The binder covered a broad surface of the target, an autophagy-related protein, running from an exposed strand edge across a helix to an aromatic patch, with lysines scattered along the way. All structures and binding outcomes described here were predicted, and none came from experiment.

Target sequence: MKYRFKDETPLEQRKQEAEKIRAKYPERVPVVLERVPKSDIPEIDKRKFLVPSDITIAQFKWIILKRIQLAPEKAIFLFVNKTIPTTSATLGEIYAEHKDEDSFLYMAYAGENTFG

Starting binder, a 94-residue minibinder: QDEYENEYEYLMRFLEGMSREELLALIESYLDQIEELERALGGGESFRRFVEEYDDDDDEDFFRIFIREEISLTEILRMLAAELRVIIRFLRRQ

The predicted pose of the binder on its target:
């Protein structure tokens, strides 16, 4: 998946932003969250998130659903590095394994739009 | 993965790229999490947030996660069940 943040922001600037925010909030992980293109679900108005490292993937999905006002019965999937992360994993664990070279964690989200 | 994929096609390509073992592990992961949450609900307690509440500061374009209310275990369960249903539908079409 292509991330707009990477296209709009040079690598050195992204590294500097991540370094600065990580130093200020060491108990949090910086996440870039972007919607898969051509999705029917709403796009979040901000793409950069500062997430407590002990939040699980399941809890983060719930937070995303609340932000876009989607009912919990609607399926939403998060993708990290072309994989679906284990729902019981913490953001800190996912960050350690999957952070980008710029020290952001990149995630995409998609909803389910068929079979109702 | 083309920029012209809609979200259904993207998800289906993801699932098609998984081995049978990976897909079964994904399903088991969902079932394990559902069982864990059901045990927590069976305890009769509403989960107060063990995640600290934070104000939104003027920190560069970042949205800091605010957890100011209880995370609803019932809503998380419904969310996980909906996702599992999608994965099972995929498996049935194989």
């Amino acid at each position: 998946m292509k991330y707009r943040f990477k296209d709009e922001t040079p690598l050195e600037q992204r590294k500097q932003e991540a370094e600065k925010i990580r130093a200020k909030y060491p108990e949090r992980v910086p996440v870039v969250l972007e919607r898969v293109p051509k999705s029917d679900i709403p796009e979040i108005d901000k793409r950069k998130f500062l997430v407590p490292s002990d939040i699980t993937i399941a809890q983060f999905k719930w937070i995303i659903l609340k932000r876009i006002q989607l009912a919990p019965e609607k399926a939403i999937f998060l993708f990290v590095n072309k994989t679906i992360p284990t729902t019981s994993a913490t953001l800190g664990e996912i960050y350690a394994e999957h952070k980008d070279e710029d020290s952001f964690l990149y995630m995409a989200y998609a909803g389910e739009n068929t079979f109702g | 993965q083309d920029e012209y994929e809609n979200e259904y096609e993207y998800l289906m390509r993801f699932l098609e790229g998984m081995s049978r073992e990976e897909l079964l592990a994904l399903i088991e992961s969902y079932l394990d999490q559902i069982e864990e949450l059901e045990r927590a609900l069976g305890g009769g307690e509403s989960f107060r947030r063990f995640v600290e509440e934070y104000d939104d500061d003027d920190d560069e374009d970042f949205f800091r996660i605010f957890i100011r209310e209880e995370i609803s275990l019932t809503e998380i369960l419904r969310m996980l069940a909906a996702e599992l249903r999608v994965i099972i539908r995929f498996l049935r079409r194989q």

Mutations always refer to the binder. Each design was made from the best design so far and compared with it.

## Design 1

Y8→M, F14→W, F62→W and E83→K were made together. Y8 had touched target N113 and F115, and F14 target F79 and K82 to I84. F62 had nestled among target I21, P30, K48, F49, L50 and F104, while E83 formed a salt bridge with target K61.

The design was far less likely to bind, by the model, and had no reliable pose. Tryptophan may have crowded either phenylalanine site, and K83 would have faced a like charge, but the effects could not be separated.

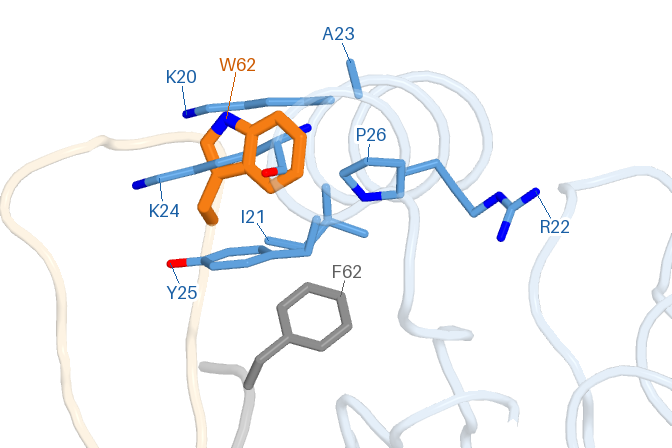
F62→W, laid onto the earlier pose near target I21, K24 and Y25, with the old side chain gray, the new one orange and target residues blue. Each close-up shows one of several predicted models, with close polar atoms joined by dashes; the description keeps to bonds found in a majority of the models.

## Design 2

Q33→L, S72→F and R89→F replaced polar side chains with hydrophobic ones. Q33 had rested on target S88, S72 had grazed target W62, and R89 had paired with target E112.

Predicted affinity was lower, and the model could not place the binder with confidence. Losing the R89 salt bridge was one plausible cause.

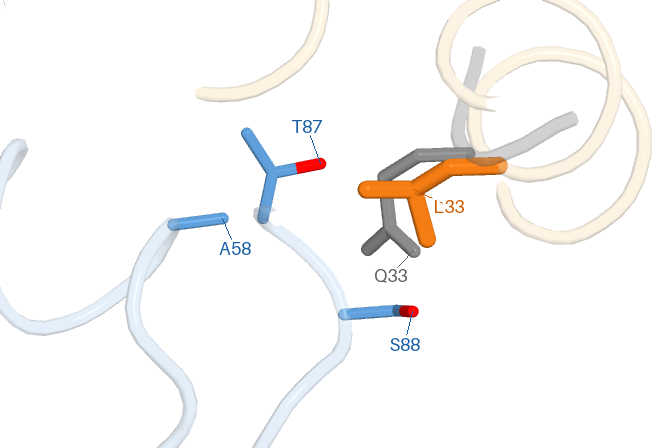
Q33→L beside target A58, T87 and S88.

## Design 3

The mutations were E5→N, I76→D and L80→Y. E5 had brushed target P37 and K38, while I76 and L80, in the third helix, had lain against target W62 and T87, respectively.

By the model, binding became less likely, and no dependable pose emerged. Aspartate probably suited the tryptophan surface poorly, since partly burying a charge is costly.

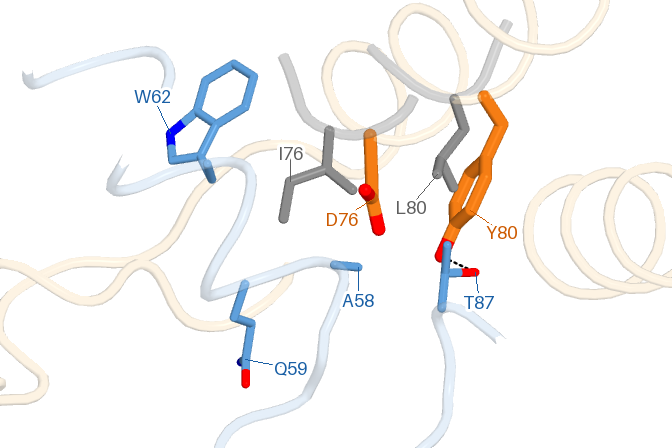
L80→Y and I76→D near target A58, Q59, W62 and T87.

## Design 4

S72→N alone lengthened a second-strand side chain that had only just reached target W62.

Predicted affinity was essentially unchanged. N72 did settle against the tryptophan, but this extra contact apparently mattered little, and the starting binder remained the best design so far.

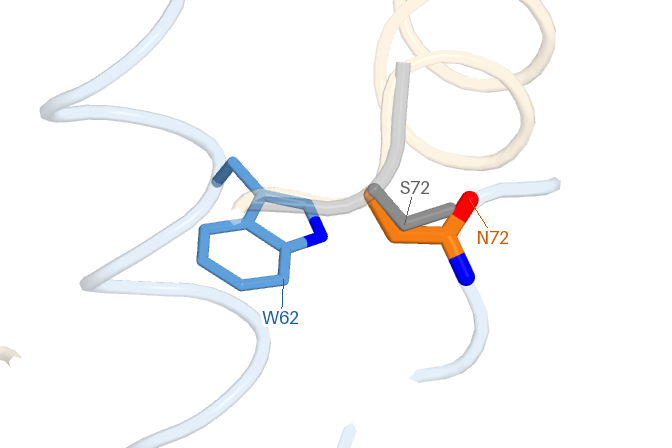
S72→N next to target W62.

## Design 5

E83→D shortened an acidic side chain in the third helix by one methylene. The glutamate had formed a salt bridge with target K61 and touched target A75 and F77.

This design was more likely to bind, by the model, and was carried forward. D83 kept the bridge and added a hydrogen bond to the backbone of target I76. Nearby, binder M79 gained contact with target W62 and I76, although binder R78 lost its bridge to target E73. The shorter acid probably fitted better because it could engage the lysine and the backbone at once.

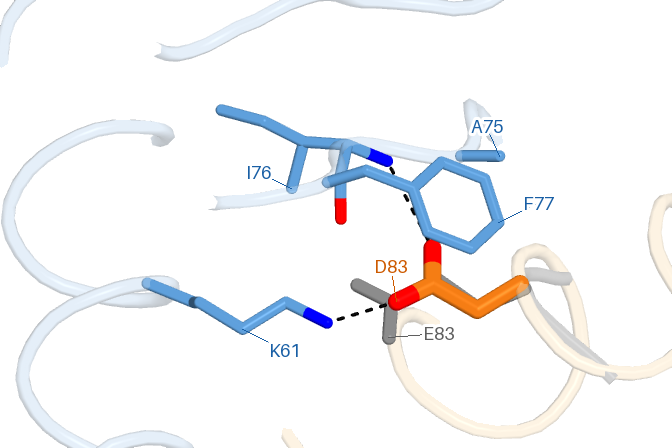
E83→D among target K61, A75, I76 and F77.

## Design 6

D58→E lengthened a loop residue that had made no consistent contact with the target.

The model found binding about as likely as before. E58 barely reached target K24, seemingly too loosely for the opposite charges to help, and the mutation was not kept.

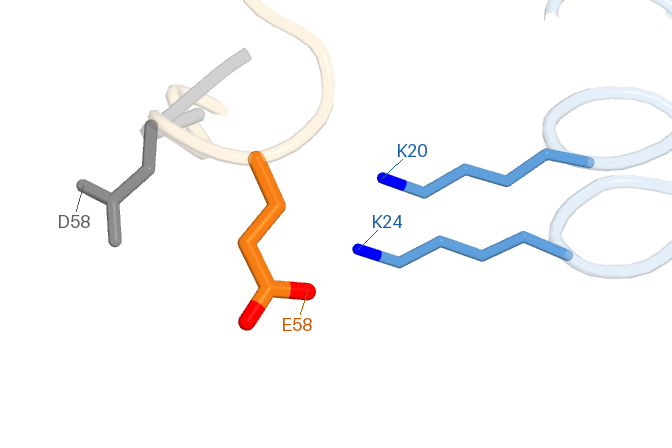
D58→E near target K20 and K24, with the old binder laid onto the new pose.

## Design 7

E5→D, N6→L, E53→M and S72→A were combined. E5 and N6 had skimmed the target around P37 and K38, E53 had lacked a stable partner, and S72 had grazed target W62.

Predicted affinity fell. M53 reached target I63 and R67, and A72 lay on target W62, but D5 and L6 made no lasting contact and binder E7 no longer packed against target S39. A looser N-terminal loop may have outweighed the new packing.

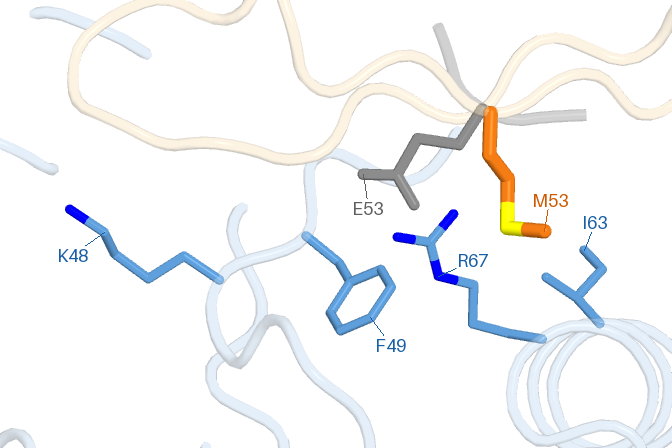
E53→M near target K48, F49, I63 and R67.

## Design 8

E53→M and S72→N were joined by Y54→F. Neither first-strand residue, E53 or Y54, had touched the target consistently, and S72 had lain at the edge of target W62.

There was no appreciable change in predicted affinity, and the design was set aside. N72 again met the tryptophan, while M53 and F54 found no steady partner, consistent with little being gained or lost.

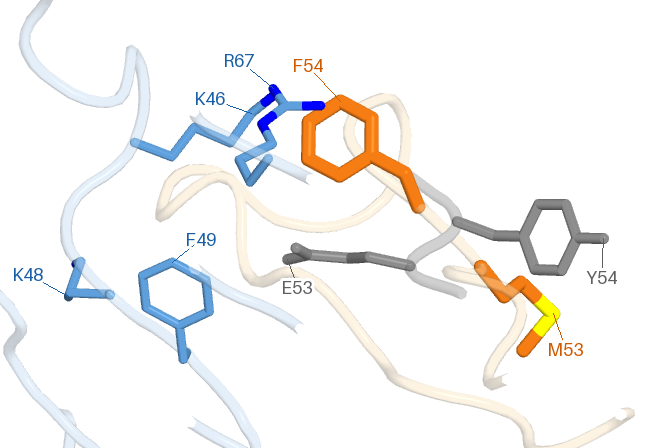
E53→M and Y54→F near target K46, K48, F49 and R67.

## Design 9

This design carried E3→S, E7→D, F66→L and E70→V. E7 had hydrogen-bonded to target S39 and the backbone of target D40, despite that residue's like charge. E3 had lightly touched target P37 and K38, F66 target R28, and E70 target W62.

Predicted affinity was much lower, with no trustworthy pose. The shorter D7 may have missed its hydrogen bonds, but the modest contacts involved did not readily explain so large a drop.

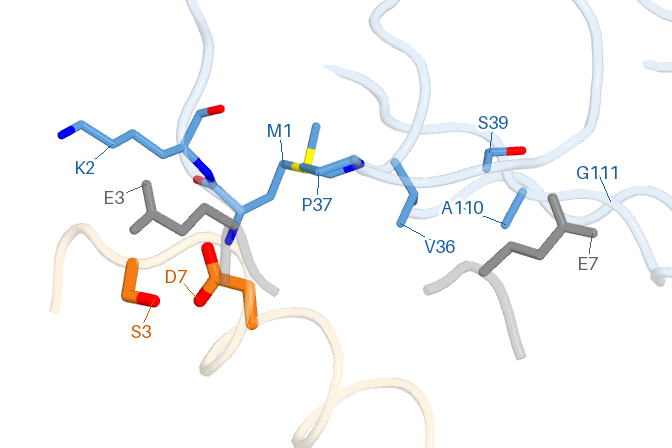
E7→D and E3→S, laid onto the earlier pose near target V36, P37, S39 and G111.

## Design 10

E60→H, S72→R and A82→G were introduced. E60 had held no steady contact, S72 had brushed target W62, and A82 had sat against target E73, K74 and A75.

The model rated binding less likely. H60 made a backbone hydrogen bond to target K46, R72 found no partner, and G82 scarcely touched the loop that alanine had covered. Glycine may have both removed packing and weakened the third helix.

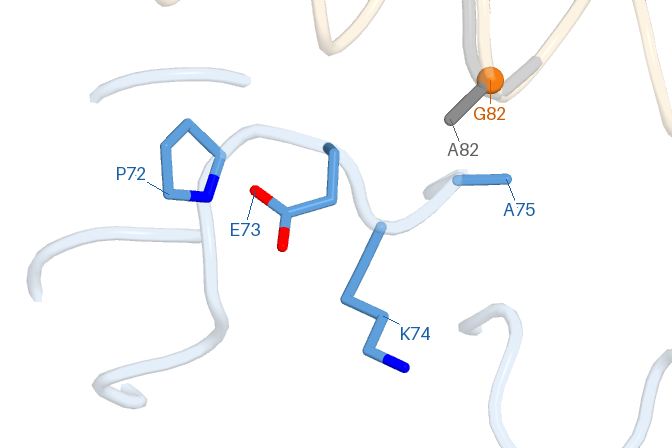
A82→G facing target P72, E73, K74 and A75.

## Design 11

The mutations were E5→W, F63→L and E75→Y. E5 had skimmed target P37 and K38. F63 had touched target K46, F49 and R67 and paired its backbone with target K48 and L50. E75 had bonded to target W62 and K66 and rested on target P72.

Predicted affinity declined. L63 preserved the backbone pairing and W5 barely met the target, while Y75 retained only the proline contact. Losing the hydrogen bond and salt bridge of E75 was a plausible cost.

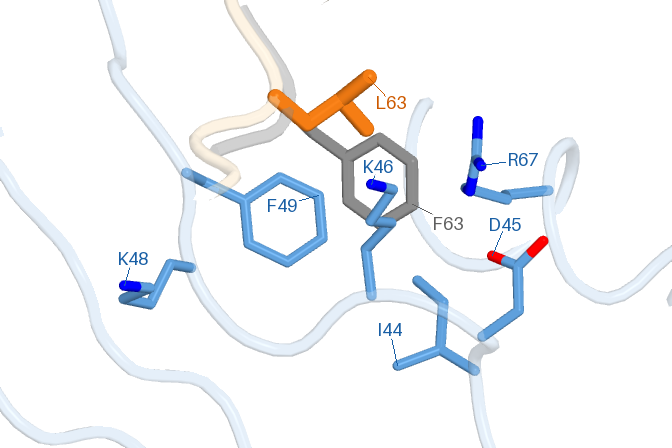
F63→L near target K46, K48, F49 and R67.

## Design 12

F14→V, E53→M and F63→G were made together. F14 had lain on target F79, K82 and T83, E53 had been unengaged, and F63 had bound along the target's K48 to L50 strand.

Binding was more likely, by the model, and this became the best design so far. V14 kept its neighbors and added target I84. G63 lost its contacts, but M53 packed against target F49 and I63, and binder Y54 reached target L50. Since E53→M had accompanied no gain in designs 7 and 8, it may have needed the room vacated by F63, although no mutation was tested alone.

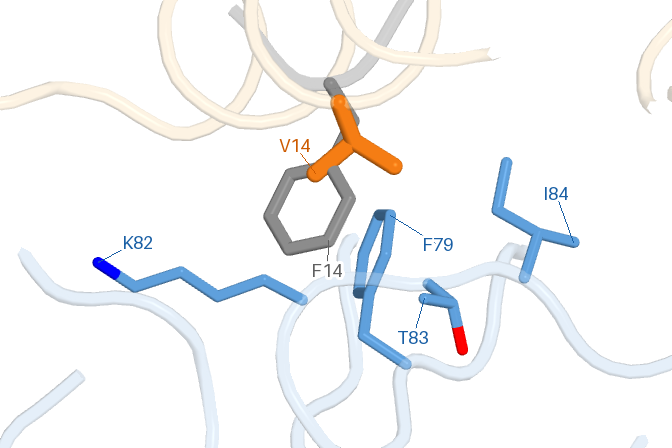
F14→V against target F79, K82, T83 and I84.

## Design 13

Q33→Y, Y54→F and I71→L came next. Q33 had touched target T87 and S88, Y54 target L50, and I71 target Q59 and W62.

The result was lower predicted affinity. L71 kept the same partners, but Y33 moved to target A58 and F54 to target R28. Y54→F had been tolerated in design 8, so any cost here may have reflected its newly acquired role at target L50.

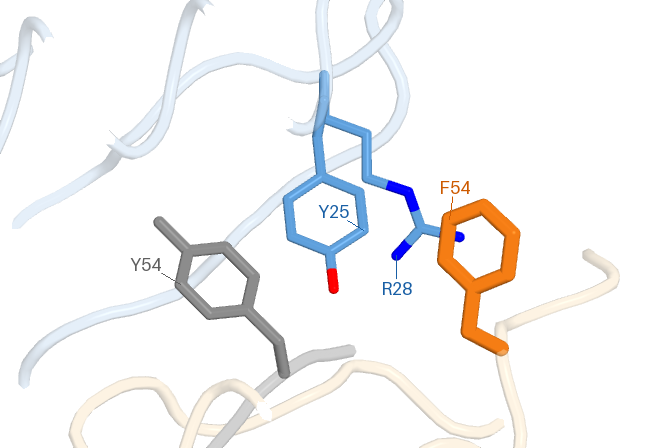
Y54→F near target Y25 and R28, with the old binder laid onto the new pose.

## Design 14

This design combined E52→Y, D61→G and I67→L. E52 and D61 had formed salt bridges with target R28 and K24, respectively, and I67 had leaned on target R67.

Predicted affinity rose, and all three mutations were retained. The new residues hardly touched the target, with only G61 grazing target K46 and K48. Elsewhere, binder M18 met target I84 and binder S29 hydrogen-bonded to target T87. The benefit may have been indirect, as the mutated sites did not explain it.

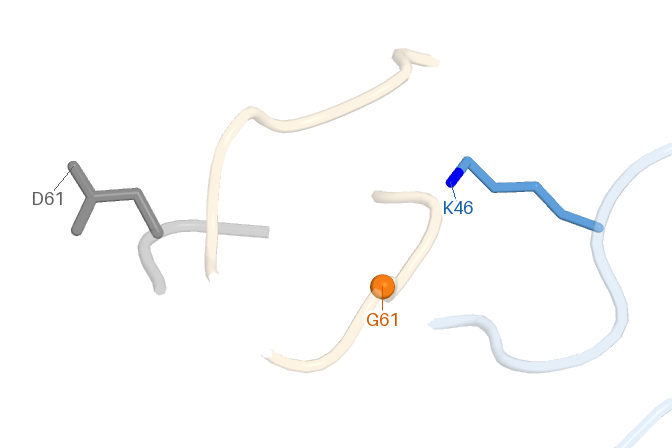
D61→G near target K46, with the old binder laid onto the new pose.

## Design 15

E7→Y, Q33→M and F50→E were tested. E7 had hydrogen-bonded to target S39 and the G111 backbone, Q33 to the backbone of target T87, and F50 had lacked steady contact.

The binder was less likely to bind, by the model, and its pose shifted. Y7 merely touched target S39, M33 lay on target A58 and S88, and E50 bridged to target R28. The new bridge perhaps failed to offset the lost hydrogen bonds and the broken pairing of binder E60 with target K20.

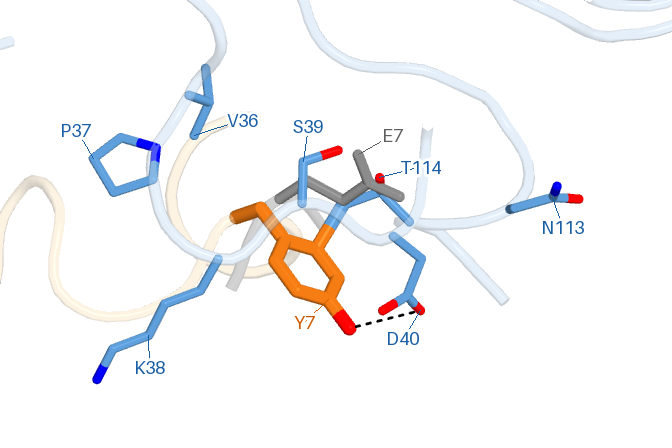
E7→Y near target V36, P37, S39 and D40.

## Design 16

The mutations were E5→L, L15→N, F62→L and S72→T. L15 had covered target I84, and F62 had filled the pocket lined by target I21, P30, L50 and F104. E5 and S72 had been marginal, near target K38 and W62, respectively.

Predicted affinity dropped sharply, and the pose moved. L62 touched only target I21, K24 and Y25, N15 shifted to target F115, and L5 and T72 remained marginal. Together with design 1, this suggested a pocket best matched by phenylalanine, though neither design isolated that position.

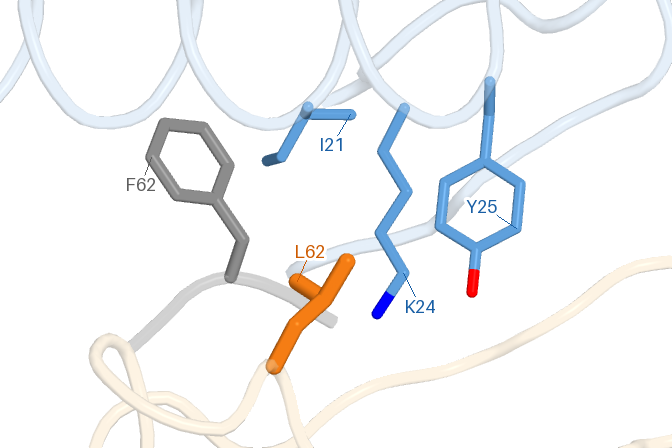
F62→L near target I21, K24 and Y25, with the old binder laid onto the new pose.

## Design 17

E7→Y was combined with L11→T, R49→Y and D57→P. E7 had bonded to target S39 and G111, and L11 had rested on target F77 and F79. R49 had grazed target Q59, and D57 had been unengaged.

The model gave a higher predicted affinity, with a shifted pose, and the mutations were kept. Y7 packed on target M1, V36 and P37 and made backbone-mediated hydrogen bonds with target K2, T114 and G116. T11 retained both phenylalanine contacts and hydrogen-bonded to the target G111 backbone. Y49 had no steady contact, and P57 barely met target K46. Given design 15, tyrosine probably depended on its companions, perhaps T11, to engage both ends of the target chain.

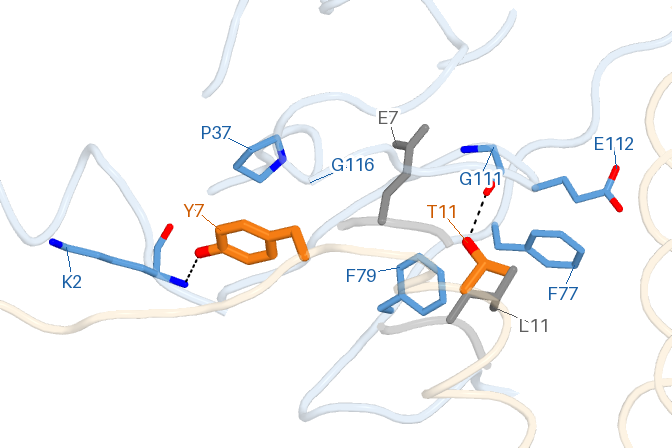
E7→Y and L11→T near target K2, P37, F77, F79 and G116, with the old binder laid onto the new pose.

## The resulting binder

Design 17 was the best overall, accumulating the mutations of designs 5, 12, 14 and 17. It had a confidently modelled interface and much higher predicted affinity than the starting binder.

Final sequence: QDEYENYYEYTMRVLEGMSREELLALIESYLDQIEELERALGGGESFRYFVYMYDDPDDEGFGRIFLREEISLTEILRMLAADLRVIIRFLRRQ

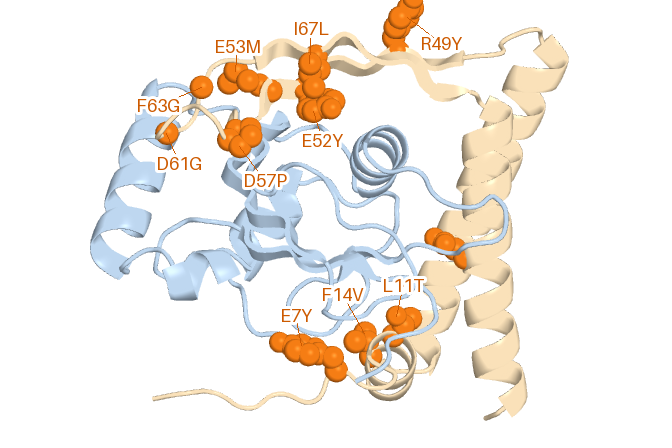
The final complex, with the target pale blue, the binder pale orange and side chains that differ from the start as orange spheres.

The predictions favored a short acid at binder position 83, engaging target K61 and the I76 backbone, which was the only gain traced to a single mutation. They also favored phenylalanine at 62 against target I21 and F104, and hydrophobic side chains at 71, 76 and 79 around target W62 and L65. The target's K48 to L50 strand was paired with binder backbone, initially through F63 and finally through M53 and D55.

On the patch around target F77, F79 and I84, the favored combination was compact T11 and V14, with nonpolar L15 and M18 alongside and Y7 reaching the target's termini. Salt bridges remained from binder D55, D56 and R89 to target K48, K46 and E112, respectively.

The model disfavored designs that resized F62, put lysine at 83 or aspartate at 76, placed glycine at 82, or replaced Q33, E75 or R89, although each of these changes came with others. Extra contact at position 72 or a longer acid at 58 brought no predicted benefit.